The target is a bacterial acyl-CoA thioesterase, with this sequence: MSTPHTTDFTVSETWLDSFGHVNNARYLEIFEQARWNWLVAGGIDSGLIRSTGIGPVILELTLRFRKELLPRQQFRIHSWCESYRKKILIIQQELRLLDAQGASDELAAEIRLTAGLMDLAERKLIDPPPEWQAGMGVEWEA
The starting template is a nanobody, numbered sequentially along the chain shown: QVQLQESGGGLVQAGGSLRLSCAASGSTDNIVYYGWYRQAPGKQREFVAISIARNTAYAGSVKGRFTISRDNAKNTVYLQMNSLEPEDTAVYYCNVFANGRKYWGQGTQVTVSA

The predicted pose of the binder on its target:
């Protein structure tokens, strides 16, 4: 089992809506940033995507809220691939609050994504090229 | 532009080993990945191994027998091939993605006799 990729964040007061809660759309942005950090660490960056014309697309997602985020709380997002069968990639991410010692603790939010790789010119889902398989650390099931 | 030169191919008996090398020269400052592919007579070119960032991956047919490695100071990628089988007979091509393009070597023949 591959180790999940992690990205640490601190809750910004600029993320709050007029009711003092982190805006729901902000959660999606934060999870997306963690996924980009994950891809870049594996060598898949925007330059490669632009040059090859192959990019990830989200087909659906489910976001679940477990616990409210408070200003200046520190948290860690864990990201991993659950499966990649044929053209369908299932991604899991967990947002966990950090304790006083900096270790992941309580689950505050989670997201499950159904995704794929698209040939952006042809507008078609494709089988993952080897660099994507290696970059994401996933074992592809044809 | 990037130029690739493969070496290390040859004839070997089944069970033997070979080490392929591929040196990249030219505009090599922005190499994203190195890869190895092979093409047997009458077949399409197929993936063998890739090295990107700190990760590697292998085709199922070679996993455990082949090892990709690289020396970034020399812009060179290697393929250590152990426990060779006649089915590994093919022309082996190195592949580099750099400067927004894929580059291919001319290939080196590997022949595994029974």
């Amino acid at each position: 089992m591959s180790t999940p990729h992690t990205t640490d964040f601190t809750v910004s007061e600029t993320w709050l809506d007029s009711f003092g809660h982190v805006n729901n759309a902000r959660y999606l942005e934060i999870f997306e940033q963690a996924r980009w950090n994950w891809l870049v660490a594996g060598g898949i960056d925007s330059g490669l995507i632009r040059s090859t014309g192959i990019g990830p697309v989200i087909l659906e997602l489910t976001l679940r809220f477990r616990k409210e985020l408070l200003p200046r709380q520190q948290f860690r997002i864990h990201s991993w691939c659950e499966s990649y069968r044929k053209k369908i990639l299932i991604i899991q991410q967990e947002l966990r609050l950090l304790d006083a010692q900096g270790a992941s603790d309580e689950l505050a939010a989670e997201i499950r994504l159904t995704a794929g790789l698209m040939d952006l010119a042809e507008r078609k889902l494709i089988d993952p090229p080897p660099e994507w398989q290696a970059g994401m650390g996933v074992e592809w099931e044809a | 532009q990037v130029q690739l030169q493969e070496s290390g191919g040859g004839l070997v008996q089944a069970g033997g080993s070979l080490r392929l090398s591929c040196a990249a020269s030219g505009s090599t400052d922005n190499i994203v990945y190195y890869g190895w592919y092979r093409q047997a007579p009458g077949k399409q070119r197929e993936f063998v191994a890739i090295s990107i960032a700190r990760n590697t991956a292998y085709a199922g047919s070679v996993k455990g027998r082949f090892t990709i490695s690289r020396d970034n100071a020399k812009n060179t990628v290697y393929l250590q091939m152990n426990s060779l089988e006649p089915e590994d007979t093919a022309v082996y091509y190195c592949n580099v993605f750099a400067n927004g393009r894929k580059y291919w070597g001319q290939g080196t023949q590997v022949t595994v006799s029974a």
Every structure and every outcome given here is computed: "better" and "worse" reflect how a model rates the interface, not an affinity measured at the bench.

The first variant carries two swaps, Y33R in CDR1 and G100A in CDR3. In the template, the binder's Tyr33 packs against the target's Glu131, while Gly100 only grazes the target's Ser51. The pair is predicted to be strongly harmful, and the template stays as it was. Neither new residue settles into a position the model trusts, so the contacts cannot explain the result. An arginine facing a glutamate looks sensible on charge alone, but that is evidently not enough here, and the two swaps cannot be separated.

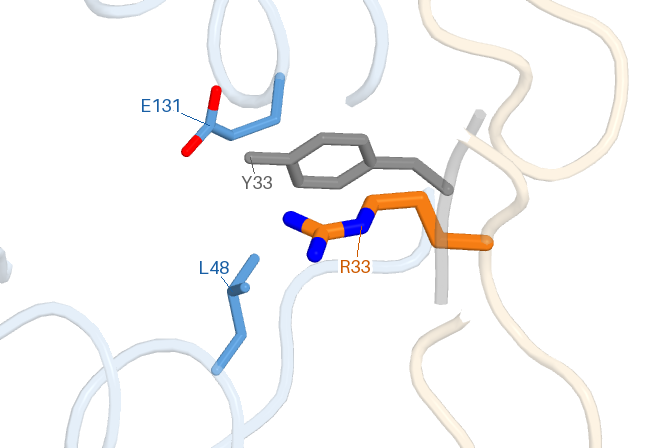
Close-up of Y33R near target residues Leu48 and Glu131, with the old side chain in gray, the new one in orange and the target's residues in blue. These views use one predicted model apiece and draw its polar contacts as dashes; some don't hold up in repeat predictions, and the text doesn't count them.

The next variant tests I52F in CDR2. The template's Ile52 packs against Gly43 and Ala134 of the target. This swap is predicted to diminish binding greatly, so Ile52 is kept. Phe52 actually reaches more of the target, adding Ile44, Leu48, Glu131 and Gly135, but the neighboring binder residue Ala53 loses its contact with the target's Gly42. Phenylalanine is probably too bulky for this spot, its extra contacts coming at the expense of the fit around it.

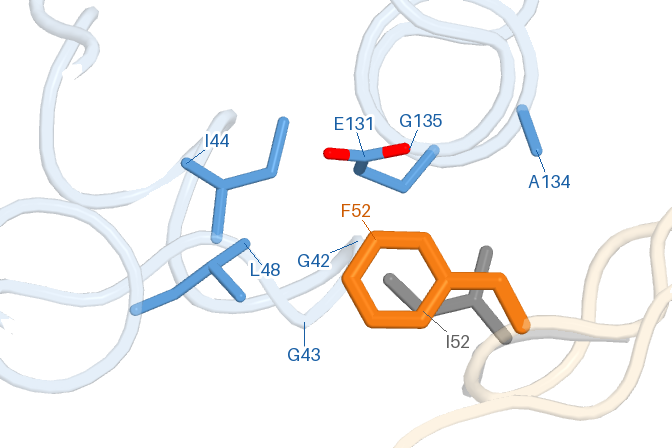
Close-up of I52F with target residues Gly42, Gly43, Ile44, Leu48, Glu131, Ala134 and Gly135.

Two CDR2 swaps come together next, I50L and N55L. Ile50 packs on the target's Pro130 and Glu131; the side chain of Asn55 hydrogen-bonds to the backbone of Ala134 and packs against that residue. The double variant is predicted to bind far more weakly, and the template is unchanged. The model places neither leucine with confidence. Leucine cannot replace the hydrogen bond of Asn55, which may contribute, but the share owed to each swap is unknown.

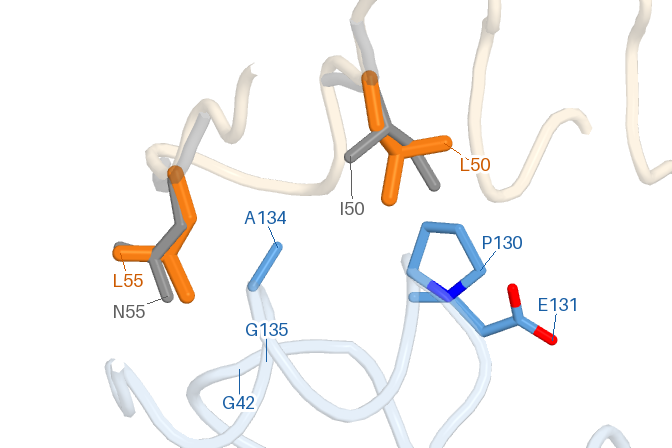
Close-up of I50L and N55L, the variant laid onto the earlier design's pose, with target residues Gly42, Pro130, Glu131, Ala134 and Gly135.

Position 52 is revisited with I52L, a far gentler change. As before, the template's Ile52 lies against the target's Gly43 and Ala134. The swap is predicted to be markedly deleterious and is not carried forward. Leu52 keeps both contacts and adds Glu131, so the contact list does not account for the drop. Since leucine and isoleucine are equally greasy and similar in size, the position seems sensitive to side-chain shape.

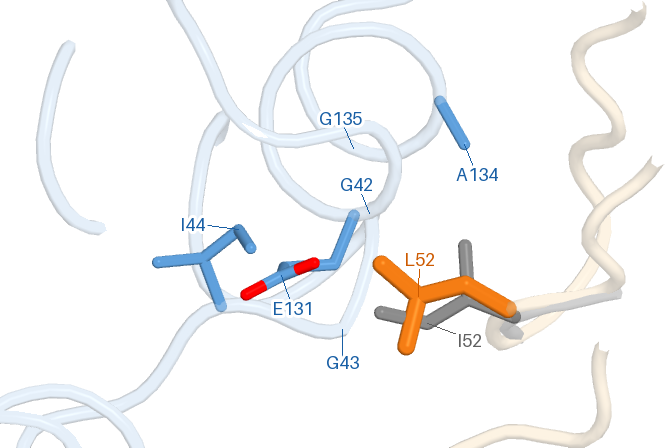
Close-up of I52L with target residues Gly42, Gly43, Ile44, Glu131, Ala134 and Gly135.

One residue along in CDR2, A53L enlarges a small side chain. Ala53 packs on the target's Gly42. Binding is predicted to be much worse with the leucine, and Ala53 remains in the template. Leu53 touches Ala41 and Gly43 as well as Gly42, so contact is gained, not lost. The likely problem is size: there may be little room for a larger side chain at this point.

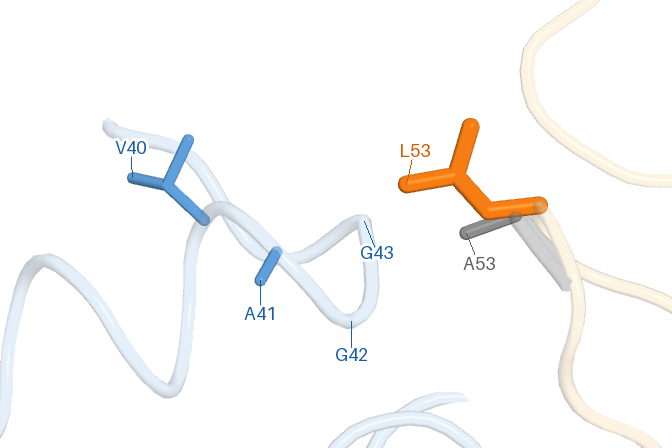
Close-up of A53L with target residues Val40, Ala41, Gly42 and Gly43.

Y33F and G100P are then tried as a pair. Tyr33 packs on the target's Glu131, and Gly100 makes only slight contact with Ser51. Together they are predicted to be neutral, and the template is retained. Phe33 still packs on Glu131, and Pro100 still only brushes Ser51. The two residues differ from their predecessors without altering the contacts, which suggests that the tyrosine's hydroxyl matters little, though a small effect of one swap could be hiding one from the other.

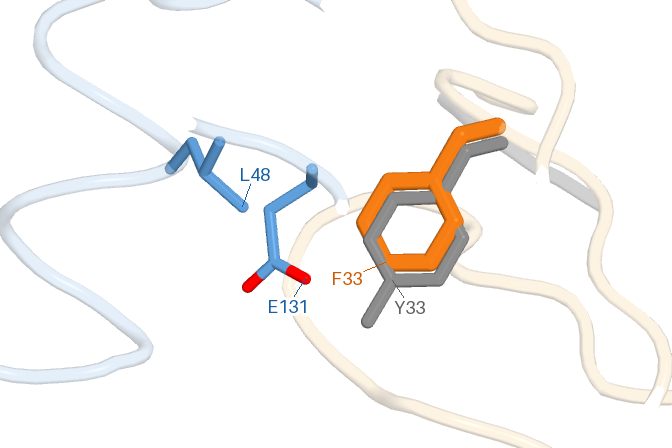
Close-up of Y33F with target residues Leu48 and Glu131.

A57L, at the far end of CDR2, replaces another alanine with leucine. Ala57 packs only on the target's Ala134. Here the swap is predicted to be beneficial, and Leu57 enters the template. The new side chain covers Pro130 and Gln133 in addition to Ala134. A larger greasy residue probably buries more of this helical surface, and here, unlike at position 53, there appears to be space for it.

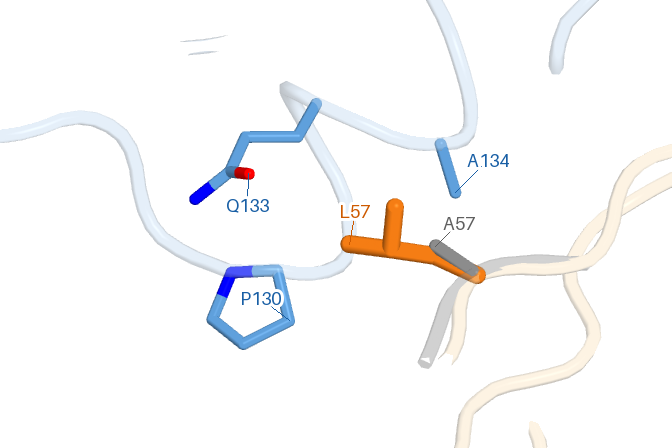
Close-up of A57L with target residues Pro130, Gln133 and Ala134.

With Leu57 in place, I50Y puts an aromatic residue in the middle of the CDR2 contact. Ile50 packs on the target's Pro130 and Glu131. The variant is predicted to bind far more weakly, and Ile50 stays. Tyr50 has no placement the model is sure of, so no contact-based explanation is available; the ring may simply be too large for a site that isoleucine fills.

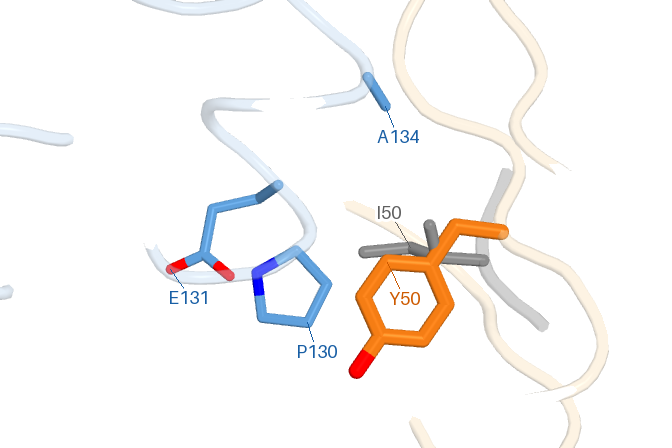
Close-up of I50Y with target residues Pro130, Glu131 and Ala134.

N55G removes a whole side chain from CDR2. In the current template, the Asn55 side chain hydrogen-bonds to the backbones of the target's Ala134 and Gly135. Losing it is nonetheless predicted to boost binding, and Gly55 joins the template. Gly55 itself makes only marginal contact with Ala134, and Leu57 no longer packs there. In exchange, Ile52 reaches Gly135, while the binder's Arg54 hydrogen-bonds through its side chain to the backbone of Trp38 and pairs backbone to backbone with Gly42. The smaller residue may let the loop settle closer to the target.

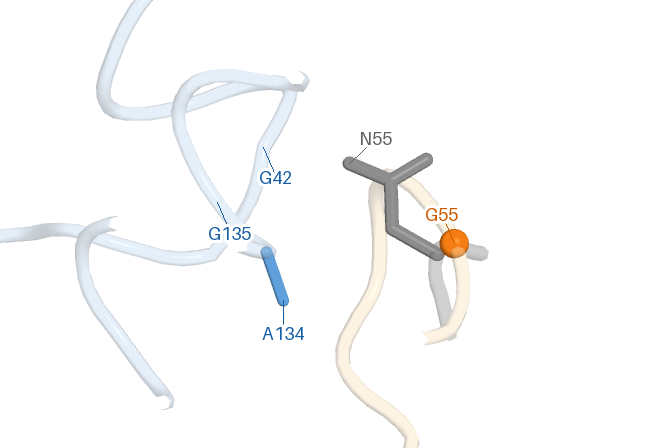
Close-up of N55G with target residues Gly42, Ala134 and Gly135.

Attention moves to that neighbor with R54Q. Arg54's side chain hydrogen-bonds to the backbones of the target's Trp38 and Gly135 and packs on Gly42, Gly135 and Met136; its own backbone bonds to that of Gly42. The swap is predicted to be harmful, and Arg54 is kept. Gln54 packs only on Gly42, with every hydrogen bond gone, and Ile52 loses Gly135. The shorter, uncharged side chain seems unable to hold the same set of contacts.

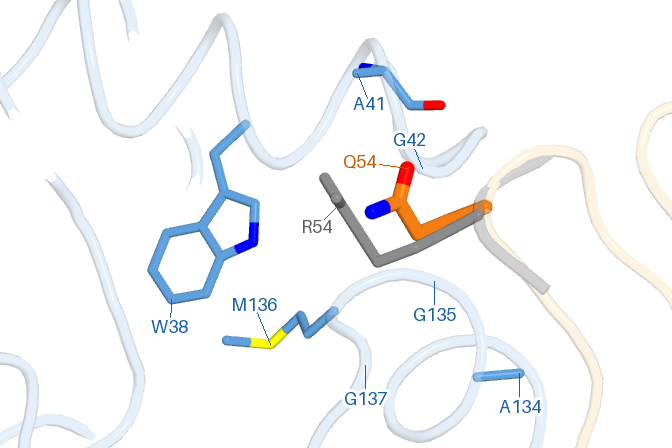
Close-up of R54Q with target residues Trp38, Ala41, Gly42, Ala134, Gly135, Met136 and Gly137.

In CDR3, F97G strips away an aromatic ring. Phe97 packs on the target's Leu48 and Thr52. Its removal is predicted to be severely deleterious, and the template does not change. Gly97 has no lasting contact with the target. Elsewhere Ile52 gains Glu131, and the binder's Lys102 packs on Thr52 and forms a salt bridge with Glu131, but these gains evidently do not make up for the lost greasy ring.

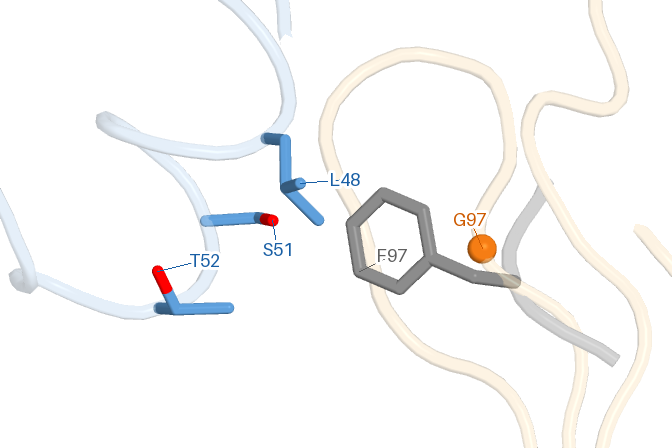
Close-up of F97G with target residues Leu48, Ser51 and Thr52.

R54G returns to position 54 and removes the side chain entirely, along with its bonds to the backbones of Trp38 and Gly135 and its packing on Gly42, Gly135 and Met136. It is predicted to be harmless, with no real gain either, so Arg54 remains. Gly54 keeps the backbone pairing with the target's Gly42, although Ile52 again loses Gly135. Since the glutamine variant lost that pairing and fared worse, the backbone bond may matter more than the arginine side chain.

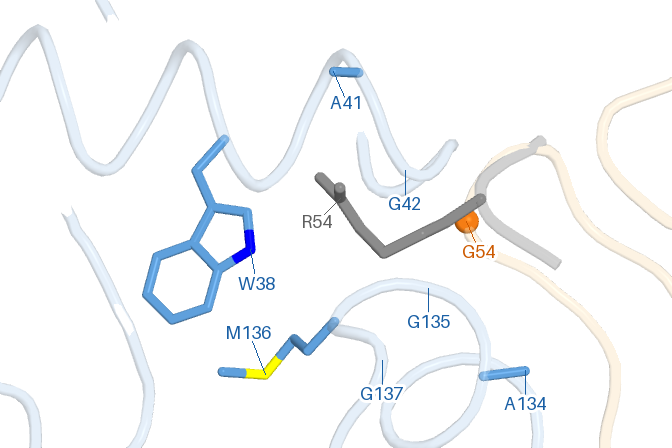
Close-up of R54G with target residues Trp38, Ala41, Gly42, Ala134, Gly135, Met136 and Gly137.

G100L tests a greasy side chain in CDR3, where Gly100 only skims the target's Ser51. Binding is predicted to be about the same, and Gly100 stays in place. Leu100 now packs on Gly47, but a single added contact with a glycine probably offers little to gain.

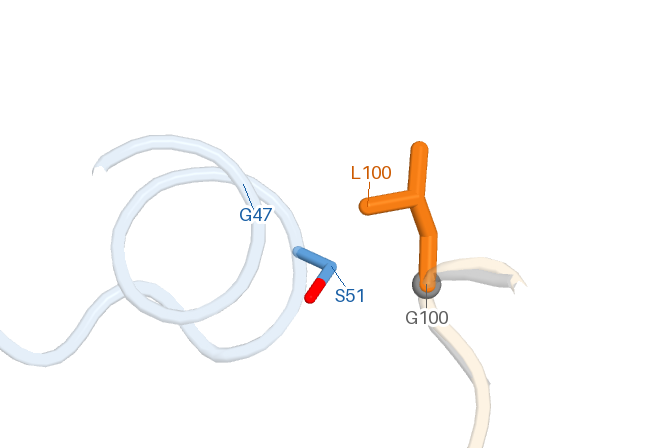
Close-up of G100L with target residues Gly47 and Ser51.

Y33S and G100E are paired next. Tyr33 packs on Glu131 of the target; Gly100 lies at the edge of Ser51. The variant is predicted to bind worse, and neither swap is kept. Glu100 packs on Gly47 and forms a salt bridge with the target's Arg50, Phe97 gains Ser51, and Lys102 gains a salt bridge with Glu131. Against this, Ser33 scarcely meets Glu131, and Ile52 loses Gly135. Serine is too small to replace the tyrosine ring, a plausible cause, but the pair does not isolate it.

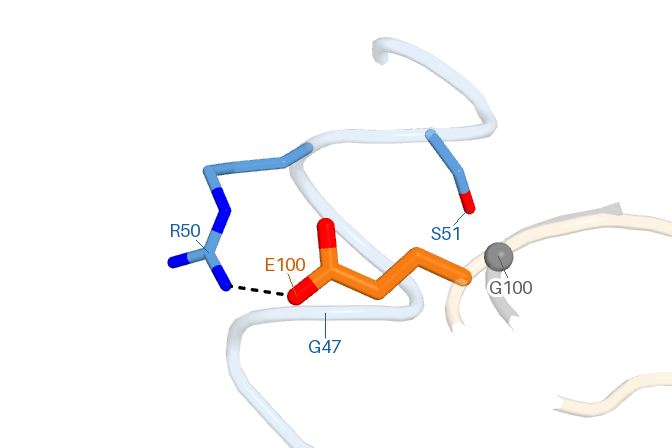
Close-up of G100E with target residues Gly47, Arg50 and Ser51.

F97Y adds just a hydroxyl to the ring that packs on the target's Leu48 and Thr52. The change is predicted to diminish binding sharply, and Phe97 is retained. Tyr97 hydrogen-bonds to the backbones of Gly47 and Leu48 and to Ser51, and still packs on Leu48, but its packing on Thr52 is gone. Val32 and Ile52 also pick up contacts, with Gly43 and Gly42 respectively. The added polar group probably suits this greasy spot poorly, despite its new partners.

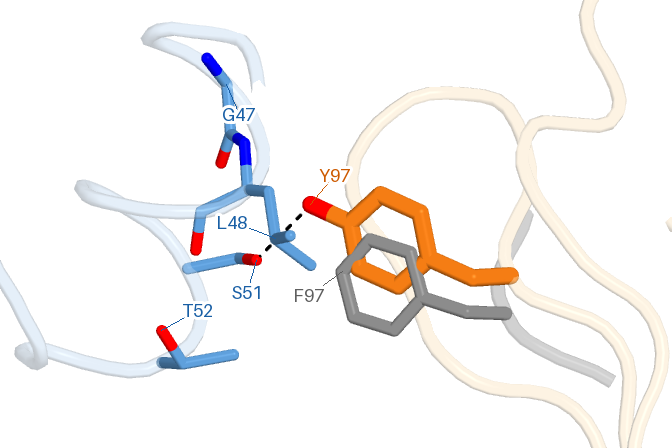
Close-up of F97Y with target residues Gly47, Leu48, Ser51 and Thr52.

Y33M replaces the CDR1 aromatic with a flexible, greasy chain, where Tyr33 packs on the target's Glu131. It is predicted to be heavily harmful, and Tyr33 stays. Met33 has no position the model can vouch for, so the contacts say little. Because phenylalanine was tolerated here, alongside G100P, a flat aromatic ring seems to be what counts.

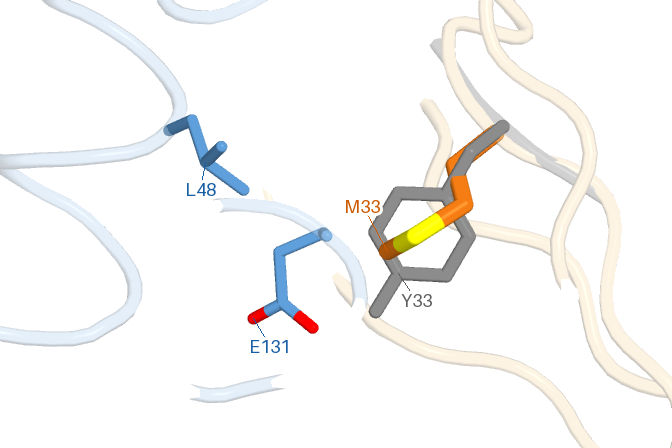
Close-up of Y33M, the variant laid onto the earlier design's pose, with target residues Leu48 and Glu131.

V32L in CDR1 and G100Y in CDR3 are made together. Val32 makes only faint contact with the target's Gly43, and Gly100 with Ser51. The pair is predicted to bind more tightly, and both swaps enter the template. Leu32 now packs on Leu48, while Tyr100 hydrogen-bonds to Asp45 and packs on Asp45, Gly47 and Leu48; Ile52 also gains Glu131. Two residues that did little now cover a greasy patch and engage a polar neighbor, though how much each contributes is not resolved.

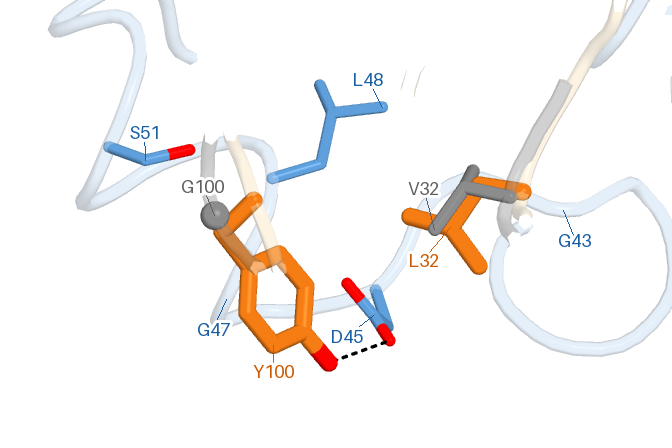
Close-up of G100Y and V32L with target residues Gly43, Asp45, Gly47, Leu48 and Ser51.

That last template is the best design overall, carrying V32L, N55G, A57L and G100Y, and it is predicted to bind far more tightly than the starting nanobody: QVQLQESGGGLVQAGGSLRLSCAASGSTDNILYYGWYRQAPGKQREFVAISIARGTLYAGSVKGRFTISRDNAKNTVYLQMNSLEPEDTAVYYCNVFANYRKYWGQGTQVTVSA

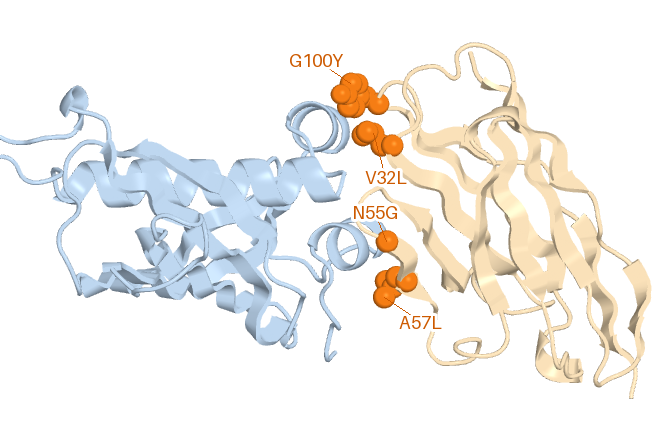
The whole complex, with the target in pale blue, the binder in pale orange and the side chains that differ from the start shown as orange spheres.

For this target, the predictions favor a mostly greasy binding surface with close-fitting residues at its center. Ile50 and Ile52 sit over Gly43, Pro130, Glu131 and Ala134; at 52 both leucine and phenylalanine fail despite added contacts, and at 50 tyrosine fails, as does leucine when paired with N55L. Position 53 should stay small, and glycine is favored at 55, whereas 57 has room for a leucine against Pro130, Gln133 and Ala134. At 54, arginine and glycine do equally well and glutamine does worse, so the backbone pairing with Gly42 looks worth protecting.

Position 97 calls for phenylalanine against Leu48 and Thr52, with neither the ring removed nor a hydroxyl added. Position 33 appears to want an aromatic ring beside Glu131; arginine and serine did badly there, but only in pairs, while methionine failed alone. At 100, leucine brings no gain, and tyrosine, which reaches Asp45, is favored only in combination with Leu32. The broader caution is that more contacts do not guarantee a better prediction: several swaps gained them and still fared worse, so fit deserves as much attention as reach.